# A nanobody against Rhodobacterales acetolactate synthase

The starting design is a 125-residue nanobody (VHH) that rests its CDR loops and part of its framework against strands and loops of acetolactate synthase from Rhodobacterales. The target sequence may represent a single domain of that protein. All structures and binding effects here come from computation, not measurement.

Target sequence: MHLSDVLLDNNPGELWVRFRFIAPKIGSDIGRIGYDVASVDMEHLCQTLAVTYVAKYELDAARVVISLSDRPIEFGRTSPDATQFFEAYRLEQSRCIWEGL

Starting design: QVQLQESGGGLVQAGGSLRLSCAASGRISDNAYLGWFRQAPGKEREFVATIILKLNDMYYTDSVKGRFTISRDNAKNTVYLQMNSLKPDDTAVYYCAAMLVAKGDLNKVKSYDYWGQGTQVTVSS

The predicted pose of the binder on its target:
């Protein structure tokens, strides 16, 4: 699993920071990492990598969006063979507050 | 419970446009994914587009690249699929679908809990 992109997104008067990861092992089939397990990983990525990034670059981020894709894919696209999972968090005092995606 | 009702299908010439509507009734939280799938004769139902309501993020399959636009109208509790530059290969029954809580892949039929009855789109050459 590795970070492929960070997108800074000004959305209705607040900053969202999108962290896009490549996670080759995610999927719906047996032997793949499903959404339930991946959601634990996404929370961890928010609380560790995202919080650190936001602090380093002094970003006033209101929301963090974590995305996992099993392969490189253009933002806003998917294909029949691709798997993508998403979670969103509010940032409050360096804490990721899960928004229940 | 959620009920989904599609409308706007019909016969159109290649190169033409149609706008499909999906009216949703019942409780839809902003955590939902609302999307469109289609099924051509003899083929499996395939993903077309979805919107992640909380994020207002839209995702599209490659084959509708730059031609279709998903959007929503919160005042009418309605999701739209604007289909431009239609091709004969776009001929299918189009289904509106909802995943009320994120629990799976946005492009998989099995991730979606609620389905409309479908609306036929036929594109003639």
């Amino acid at each position: 699993m590795h970070l492929s992109d960070v997108l800074l997104d000004n959305n209705p008067g607040e900053l969202w920071v999108r962290f896009r990861f490549i996670a080759p092992k995610i999927g719906s089939d047996i032997g793949r990492i499903g959404y339930d397990v991946a959601s634990v990983d996404m929370e961890h990525l928010c609380q560790t990598l995202a919080v650190t990034y936001v602090a380093k670059y002094e970003l006033d981020a209101a929301r963090v969006v974590i995305s996992l894709s099993d392969r490189p894919i253009e933002f806003g696209r998917t294909s029949p063979d691709a798997t993508q999972f998403f979670e969103a968090y509010r940032l409050e005092q360096s804490r990721c507050i899960w928004e229940g995606l | 419970q959620v009920q989904l009702q599609e409308s706007g299908g019909g016969l159109v010439q290649a190169g033409g446009s149609l706008r499909l509507s999906c009216a949703a009734s019942g409780r839809i939280s902003d955590n939902a994914y609302l999307g469109w799938f289609r099924q051509a004769p003899g083929k499996e139902r395939e993903f077309v587009a979805t919107i992640i309501l909380k994020l207002n993020d839209m995702y599209y399959t490659d084959s509708v690249k730059g031609r279709f636009t998903i959007s929503r109208d919160n005042a009418k509790n309605t999701v739209y699929l604007q289909m431009n530059s239609l091709k004969p290969d776009d001929t299918a029954v189009y289904y509106c679908a909802a995943m009320l809580v994120a629990k799976g892949d946005l492009n998989k039929v099995k991730s979606y809990d609620y389905w409309g009855q479908g609306t036929q789109v036929t594109v003639s050459s």

Numbering is sequential along each chain and follows no antibody scheme. Residues belong to the binder unless marked as the target's.

In CDR2, Leu55 lies against target Trp16, Arg63 and Val65, and Asp57 forms a salt bridge with target Arg18. Ile52, Tyr59 and the CDR3 residue Leu106 gather around target Phe86, while framework Tyr60 pairs its backbone with target Gly76 and Thr78. Asp105, Asn107 and Lys108 of CDR3 hydrogen-bond along the target stretch from Thr78 to Gln84. Asn31, Lys54 and Ala102 meet the target's C-terminal tail.

Each round makes substitutions in the baseline, meaning the best design so far, and is judged against it.

## The CDR loops along the target's strands and loops

Round 1 makes Met58→Ser + Lys108→Leu. Met58 in CDR2 only grazes target Gly76, while Lys108 hydrogen-bonds to the backbone of target Pro80 and Ala82. The pair yields a binder predicted to grip far less firmly than the baseline, with no reliable placement on the target. Leucine's side chain cannot donate hydrogen bonds, which may explain the loss, though Ser58 could share the blame.

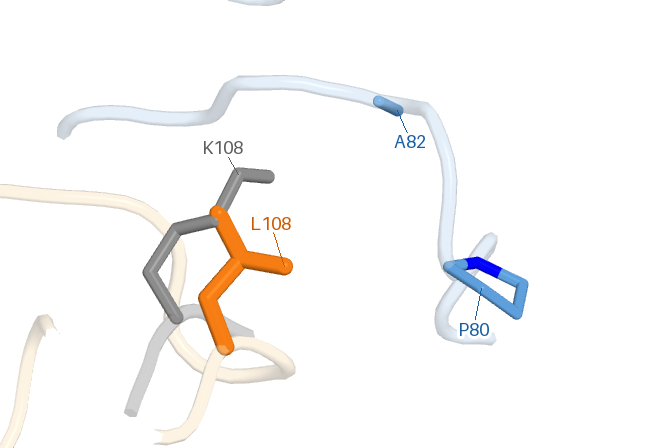
Lys108→Leu near target Pro80 and Ala82, with the old side chain in gray, the new one in orange and target residues in blue. Each close-up shows one of several predicted models, with close polar atoms joined by dashes; some don't hold up in repeat predictions, and the text doesn't count them.

Round 2 tries Lys103→Arg + Asp105→Thr in CDR3. Lys103 brushes target Tyr35. Asp105 rests on target Thr83 and hydrogen-bonds both to it and to the backbone of target Gln84. With these substitutions, predicted affinity falls steeply and the binding geometry becomes uncertain. Threonine branches close to the backbone and may fit poorly against the target strand.

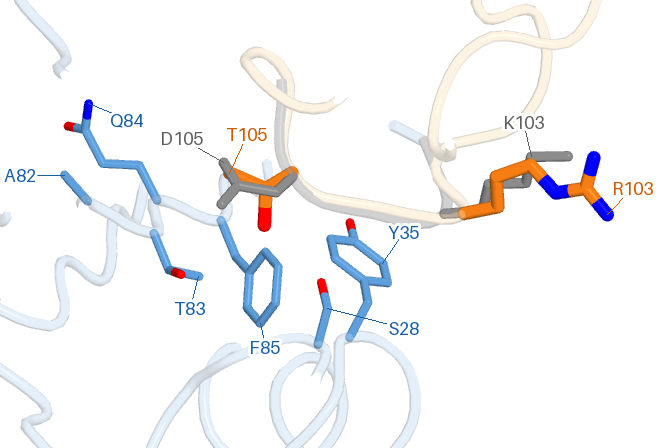
Lys103→Arg + Asp105→Thr laid onto the baseline pose, near target Tyr35, Thr83 and Gln84.

Round 3 combines Tyr59→Met + Ala102→Met. Tyr59 lies across target Gly76, Arg77 and Phe86, and Ala102 touches target Leu101. The variant is predicted to associate far less readily than the baseline, and its contacts cannot be assigned. A flexible methionine may be a poor substitute for the flat ring at 59, or too bulky at 102.

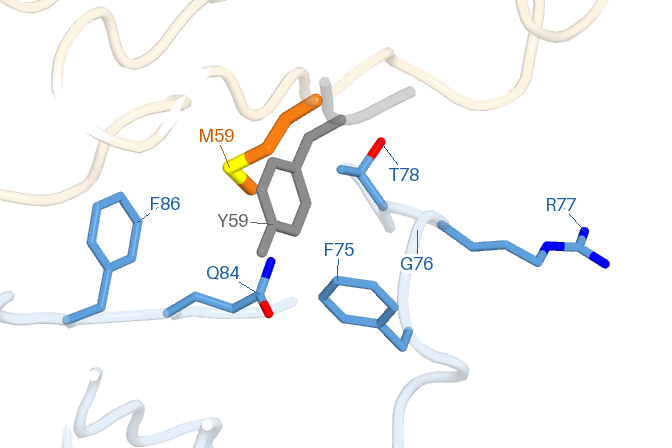
Tyr59→Met beside target Gly76, Arg77 and Phe86.

Round 4 introduces Tyr33→Asp + Asp105→Asn. Tyr33 in CDR1 has a glancing contact with target Phe86, and Asp105 bonds to target Thr83 and Gln84. Against the target, the modelled variant performs far worse than the baseline and finds no dependable pose. Asparagine keeps roughly the shape of aspartate, so the cause may be the charge removed at 105 or the charge added near an aromatic ring at 33.

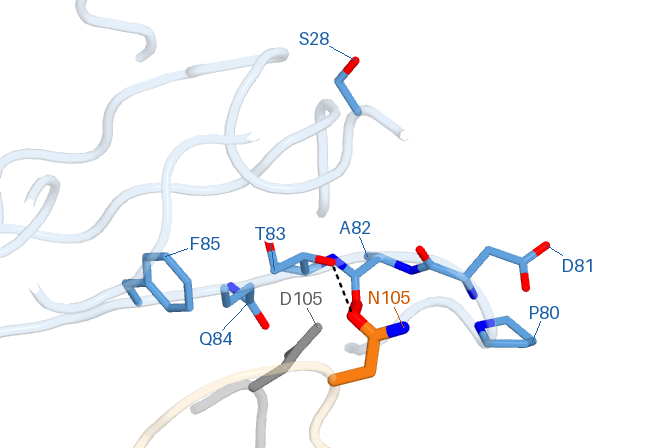
Asp105→Asn with target Ala82, Thr83, Gln84 and Phe85.

Round 5 makes Tyr59→His + Asn107→Thr. Tyr59 covers target Gly76, Arg77 and Phe86, while Asn107 hydrogen-bonds to target Thr78 and the backbone of target Ser79 and Ala82. The predicted interaction suffers badly, leaving no trustworthy complex to inspect. Histidine offers a smaller, more polar ring, and threonine probably cannot span the loop as the amide does.

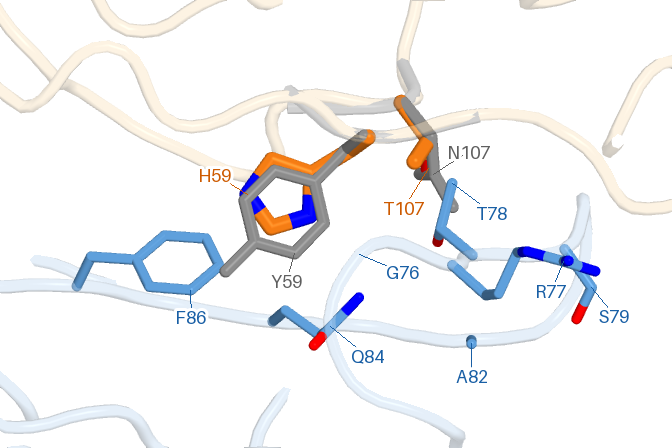
Tyr59→His + Asn107→Thr laid onto the baseline pose, near target Gly76, Thr78, Ala82 and Phe86.

Round 6 tests Asp105→Trp + Lys108→Gln, replacing residues that bond to target Thr83 and Gln84 and to target Pro80 and Ala82, respectively. The resulting binder is expected to hold the target far less firmly than the baseline. Its position is unresolved, but tryptophan may crowd the strand, and the shorter glutamine may fall short of the loop's carbonyls.

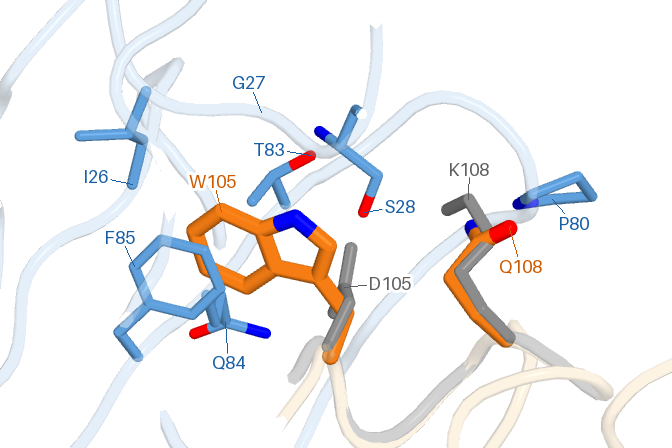
Asp105→Trp + Lys108→Gln laid onto the baseline pose, near target Ser28, Pro80, Thr83 and Phe85.

Round 7 pairs Asn31→Tyr + Asn107→Thr. Asn31 in CDR1 touches target Gly100 and bonds to its backbone, and Asn107 bridges target Thr78, Ser79 and Ala82. Computed affinity drops sharply, and no clear binding mode emerges. Thr107 is shared with round 5, which casts suspicion on losing that amide, although neither round isolates it.

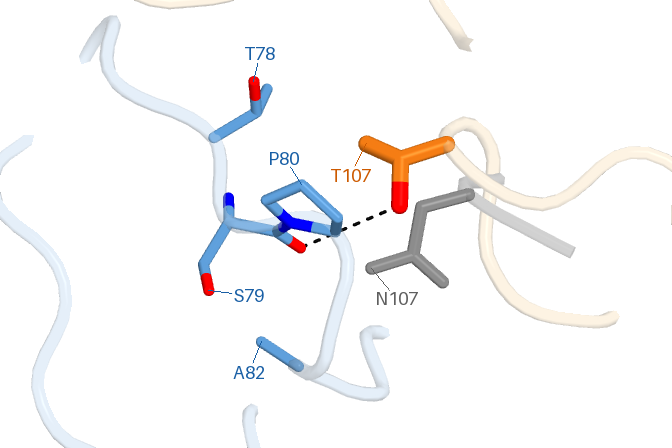
Asn107→Thr beside target Thr78, Ser79, Pro80 and Ala82.

Round 8 makes Leu55→Met + Lys108→Arg. Leu55 sits on target Trp16, Arg63 and Val65, and Lys108 reaches the backbone of target Pro80 and Ala82. In the model, the variant associates far less readily than the baseline and lacks a settled orientation. Both substitutions are conservative, and no contacts are available to explain the result. Possibly the patch prefers leucine's branched shape.

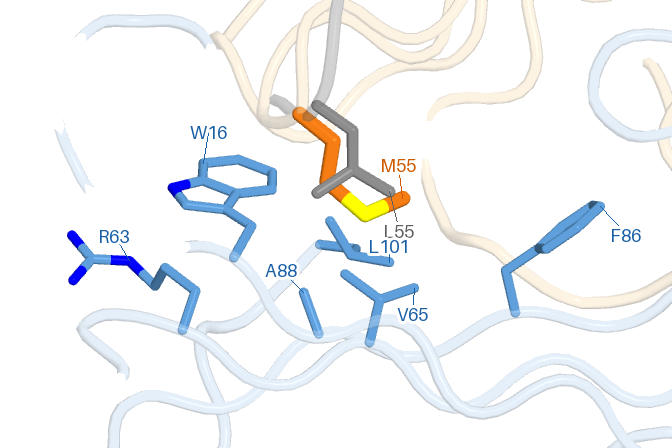
Leu55→Met among target Trp16, Arg63, Val65 and Leu101.

Round 9 tries Gly104→Trp + Leu106→Ala. Gly104 lightly touches target Tyr35 and Phe85, while Leu106 presses against target Thr78 and Phe86. The variant is predicted to perform far worse than the baseline and cannot be placed with confidence. Alanine gives up most of leucine's nonpolar surface, and tryptophan may disturb a turn that depends on glycine.

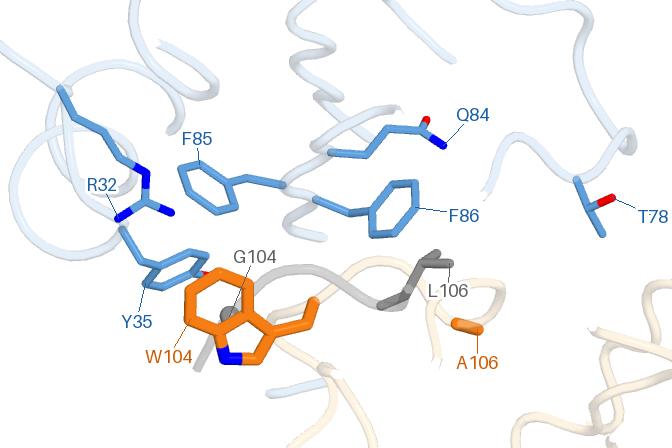
Gly104→Trp + Leu106→Ala with target Tyr35, Thr78, Phe85 and Phe86.

Round 10 introduces Asp105→Val + Lys108→Tyr. Between them, the original residues hydrogen-bond to target Pro80, Ala82, Thr83 and Gln84. The computed interaction suffers heavily, with no credible pose. Valine has no polar side-chain group, and a rigid tyrosine is unlikely to follow lysine's path, so both attachments may be lost.

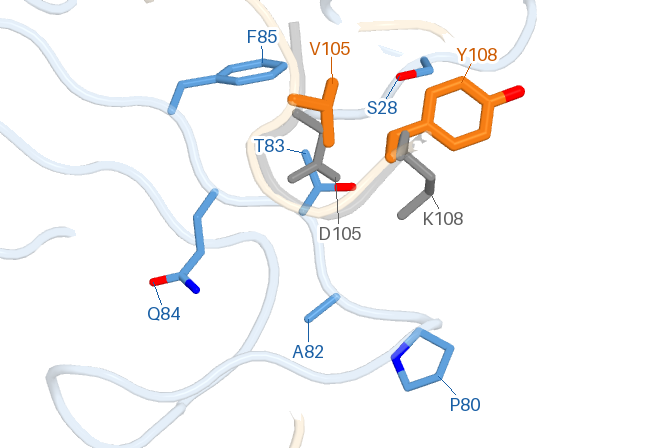
Asp105→Val + Lys108→Tyr laid onto the baseline pose, near target Pro80, Ala82, Thr83 and Gln84.

Round 11 makes Asp105→Glu + Leu106→Ile. Asp105 engages target Thr83 and Gln84, and its neighbour Leu106 covers target Thr78 and Phe86. This yields a binder whose predicted grip is far weaker and whose placement is doubtful, so the starting design remains the baseline. Charge and hydrophobicity are conserved, which suggests that length or branching matters in this part of CDR3.

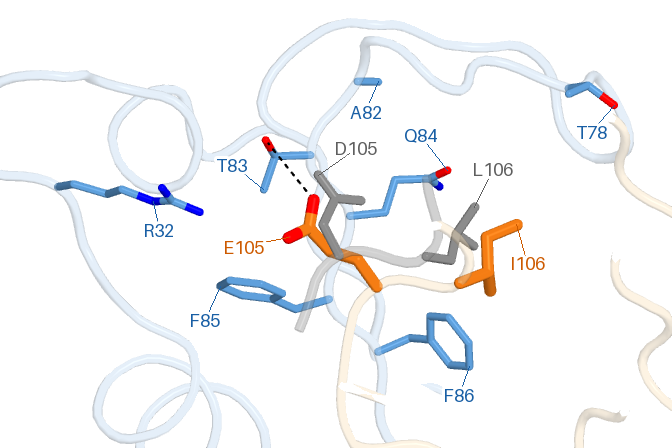
Asp105→Glu + Leu106→Ile with target Thr78, Thr83, Gln84 and Phe86.

## CDR3 between the target's helix, strand and tail

Round 12 combines Val101→Arg + Ala102→Gly. Val101 has no lasting contact with the target, and Ala102 touches target Leu101. With both substitutions, predicted affinity climbs, and the variant becomes the baseline. Arg101 lies against target Trp98, the Gly102 backbone hydrogen-bonds to target Tyr35, and Leu55 gains contact with target Leu101. Arginine's long side chain and flat tip suit an aromatic surface, while glycine may let the loop settle closer. Either could be responsible.

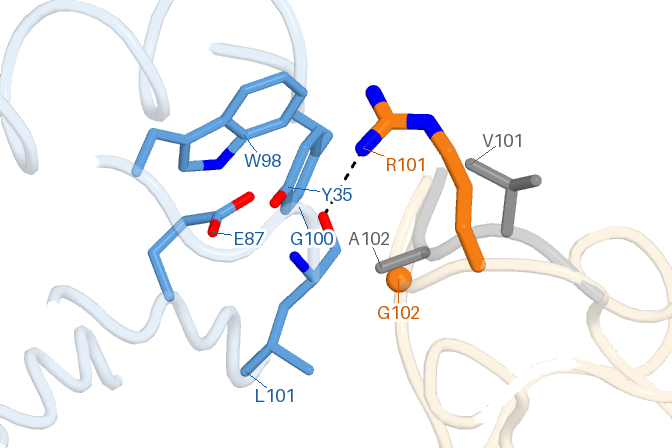
Val101→Arg + Ala102→Gly with target Tyr35, Trp98 and Leu101.

Round 13 makes Asp105→Ser alone, changing the residue that rests on target Thr83 and bonds to it and to target Gln84. The variant is predicted to associate more readily than the baseline and is carried forward. Serine keeps the packing on target Thr83 and the bond to the target Gln84 backbone, but loses the other hydrogen bond. Elsewhere, Tyr33 leaves target Phe86 and Lys54 approaches the like-charged target Arg63. These contacts do not explain the gain, but a small, neutral hydroxyl may cost less to bury than a carboxylate.

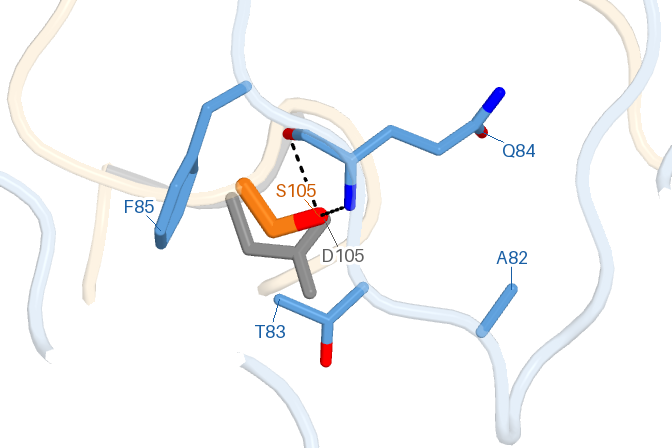
Asp105→Ser beside target Ala82, Thr83, Gln84 and Phe85.

Round 14 tests Lys103→Arg, where lysine only skims target Tyr35. The modelled variant performs about on par with the baseline, which therefore keeps Lys103. Arginine leans on target Tyr35 and forms a salt bridge with target Asp36. Tyr33 also regains target Phe86, and Lys54 moves away from target Arg63. The added contacts bring no clear benefit, perhaps because they only repay the cost of ordering arginine and stripping its water.

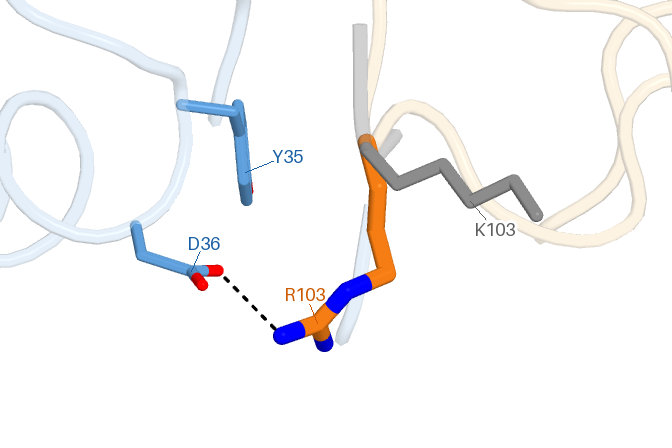
Lys103→Arg next to target Tyr35 and Asp36.

Round 15 tries Ser105→Leu. Serine sits against target Thr83 and bonds to the backbone of target Gln84. The predicted interaction suffers severely, and Ser105 stays. No reliable pose remains, but here the loss traces to a single substitution. A larger, nonpolar side chain probably crowds the strand while leaving a backbone group without its partner.

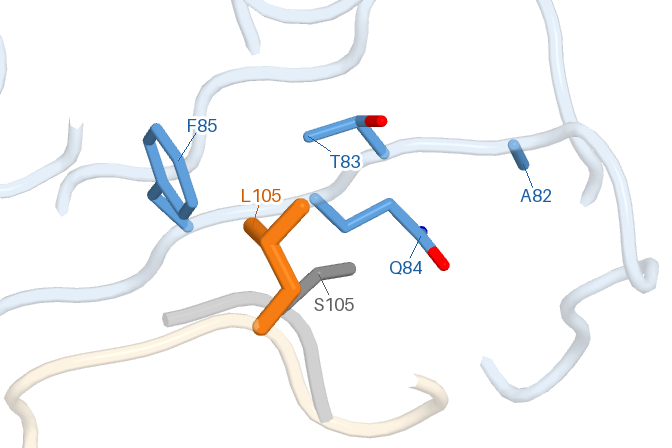
Ser105→Leu laid onto the baseline pose, beside target Thr83, Gln84 and Phe85.

Round 16 pairs Lys103→Arg + Lys108→Arg. The first lysine grazes target Tyr35, and the second bonds to the backbone of target Pro80 and Ala82. The binder is predicted to grip less firmly than the baseline, and neither change is kept. Arg108 preserves those bonds and adds one to target Thr83, while Arg103 touches target Tyr35 without the salt bridge seen in round 14. Arg101 gains packing against target Gly100 as Asn31 loses it. The contacts offer no clear reason for the decline.

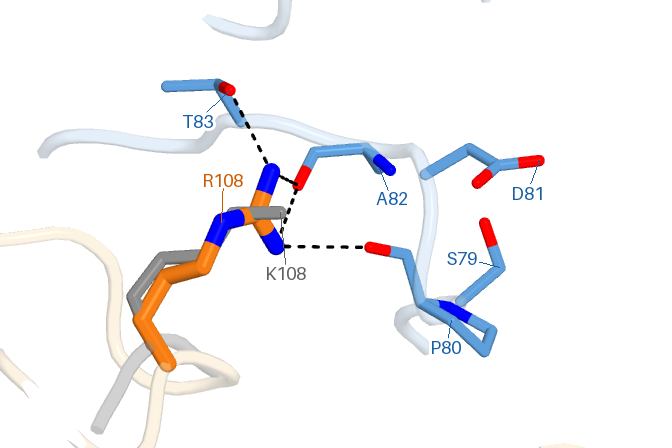
Lys108→Arg with target Pro80, Ala82 and Thr83.

## The CDRs around the target's sheet and tail

Round 17 makes Leu55→Glu + Lys108→Arg. Leu55 now nestles among target Trp16, Arg63, Val65 and Leu101, and Lys108 holds the backbone of target Pro80 and Ala82. Computed affinity plunges, the pose is uncertain, and the baseline stands. Burying a carboxylate in this largely nonpolar patch is a likely cost, even with target Arg63 nearby.

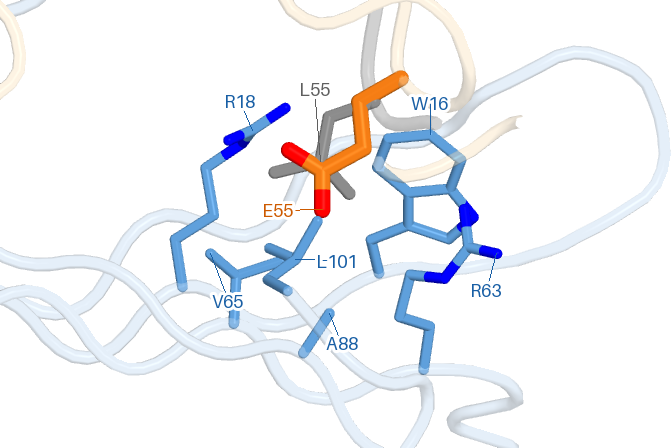
Leu55→Glu laid onto the baseline pose, among target Trp16, Arg63, Val65 and Leu101.

Round 18 combines Asn31→Leu + Lys108→Arg. Asn31 touches and hydrogen-bonds to target Gly100, and Lys108 bonds to target Pro80 and Ala82. The variant is expected to associate more readily than the baseline, and takes its place. Arg108 again keeps the backbone bonds and adds one to target Thr83. Leu31 makes no persistent contact, but Ala32 and Ile52 now meet target Leu101, Arg101 reaches target Gly100, and Lys54 withdraws from target Arg63 and Leu101. Repacking around the tail may contribute. Arg108 also appears in rounds 8, 16 and 17, so it cannot be credited alone.

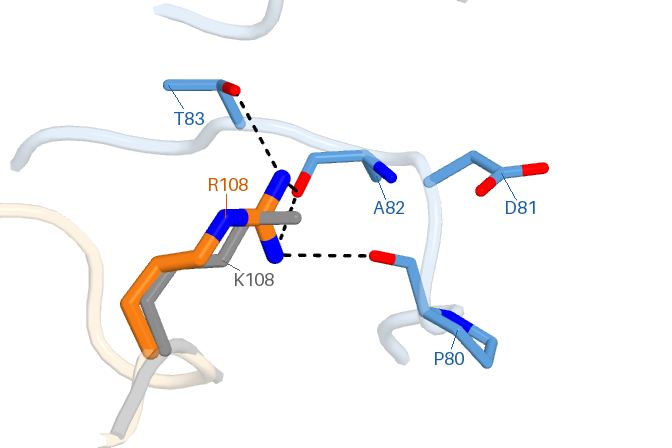
Lys108→Arg beside target Pro80, Asp81, Ala82 and Thr83.

Round 19 introduces Asp57→Glu + Arg101→Ala. Asp57 forms the salt bridge with target Arg18, and Arg101 by now lies along target Gly100 and Leu101. The variant is predicted to perform worse than the baseline and is set aside. Glu57 keeps the bridge and adds packing against target Arg18 and Phe75, while Tyr33 and Lys54 gain contacts with the tail. However, Ala101 scarcely reaches target Leu101, Gly102 loses its backbone bond to that residue, and Leu55 leaves target Arg63. Weaker CDR3 support for the tail may outweigh the gains, though the substitutions are not tested separately.

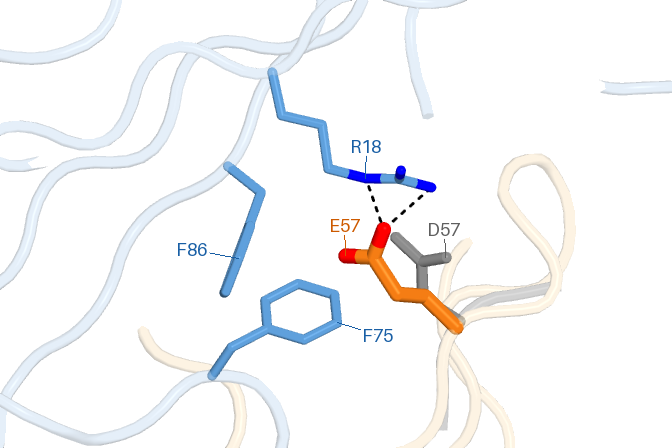
Asp57→Glu with target Arg18, Phe75 and Phe86.

## The whole interface

The best design is that of round 18, carrying Asn31→Leu + Val101→Arg + Ala102→Gly + Asp105→Ser + Lys108→Arg. It is predicted to bind far better than the starting design, and its interface is modelled with confidence.

Final design: QVQLQESGGGLVQAGGSLRLSCAASGRISDLAYLGWFRQAPGKEREFVATIILKLNDMYYTDSVKGRFTISRDNAKNTVYLQMNSLKPDDTAVYYCAAMLRGKGSLNRVKSYDYWGQGTQVTVSS

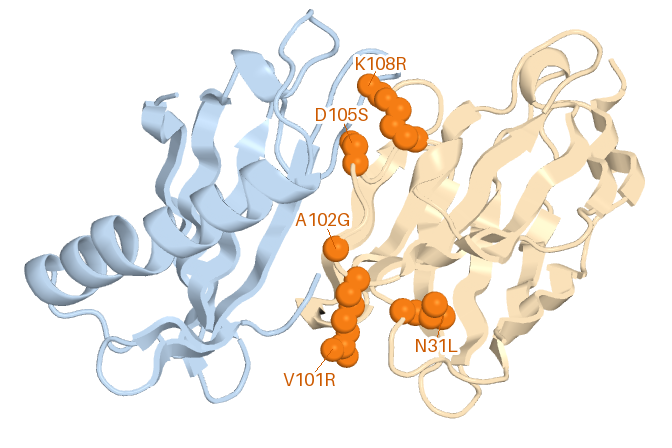
The final complex, with the target in pale blue, the binder in pale orange and the side chains that differ from the start as orange spheres.

The predictions favor a binder that follows the target backbone from Gly76 to Gln84 with well-fitted hydrogen bonds. These come from the main chain of Tyr60, a small neutral serine at 105, an amide at 107 and a long, positively charged donor at 108. Position 105 has the most direct evidence, since single substitutions place serine above aspartate and far above leucine.

Beside those bonds, the favored designs keep Ile52, Tyr59 and Leu106 around target Phe86, leucine at 55 on target Trp16 and Val65, and an acid at 57 facing target Arg18. At the target's tail they favor arginine at 101 together with glycine at 102, and nonpolar contacts from Ala32, Ile52 and Leu55 around target Leu101. Leu31 is supported only in combination with Arg108, and position 103 accepts lysine or arginine when changed alone.

The predictions argue against bulk at 105. Less directly, because the evidence comes from paired substitutions, they also discourage a negative charge at 55, a large residue at 102 or 104, and replacing Tyr59, Leu106 or Asn107. Conservative swaps are not reliably safe on this surface, and extra contacts do not by themselves mean stronger predicted binding.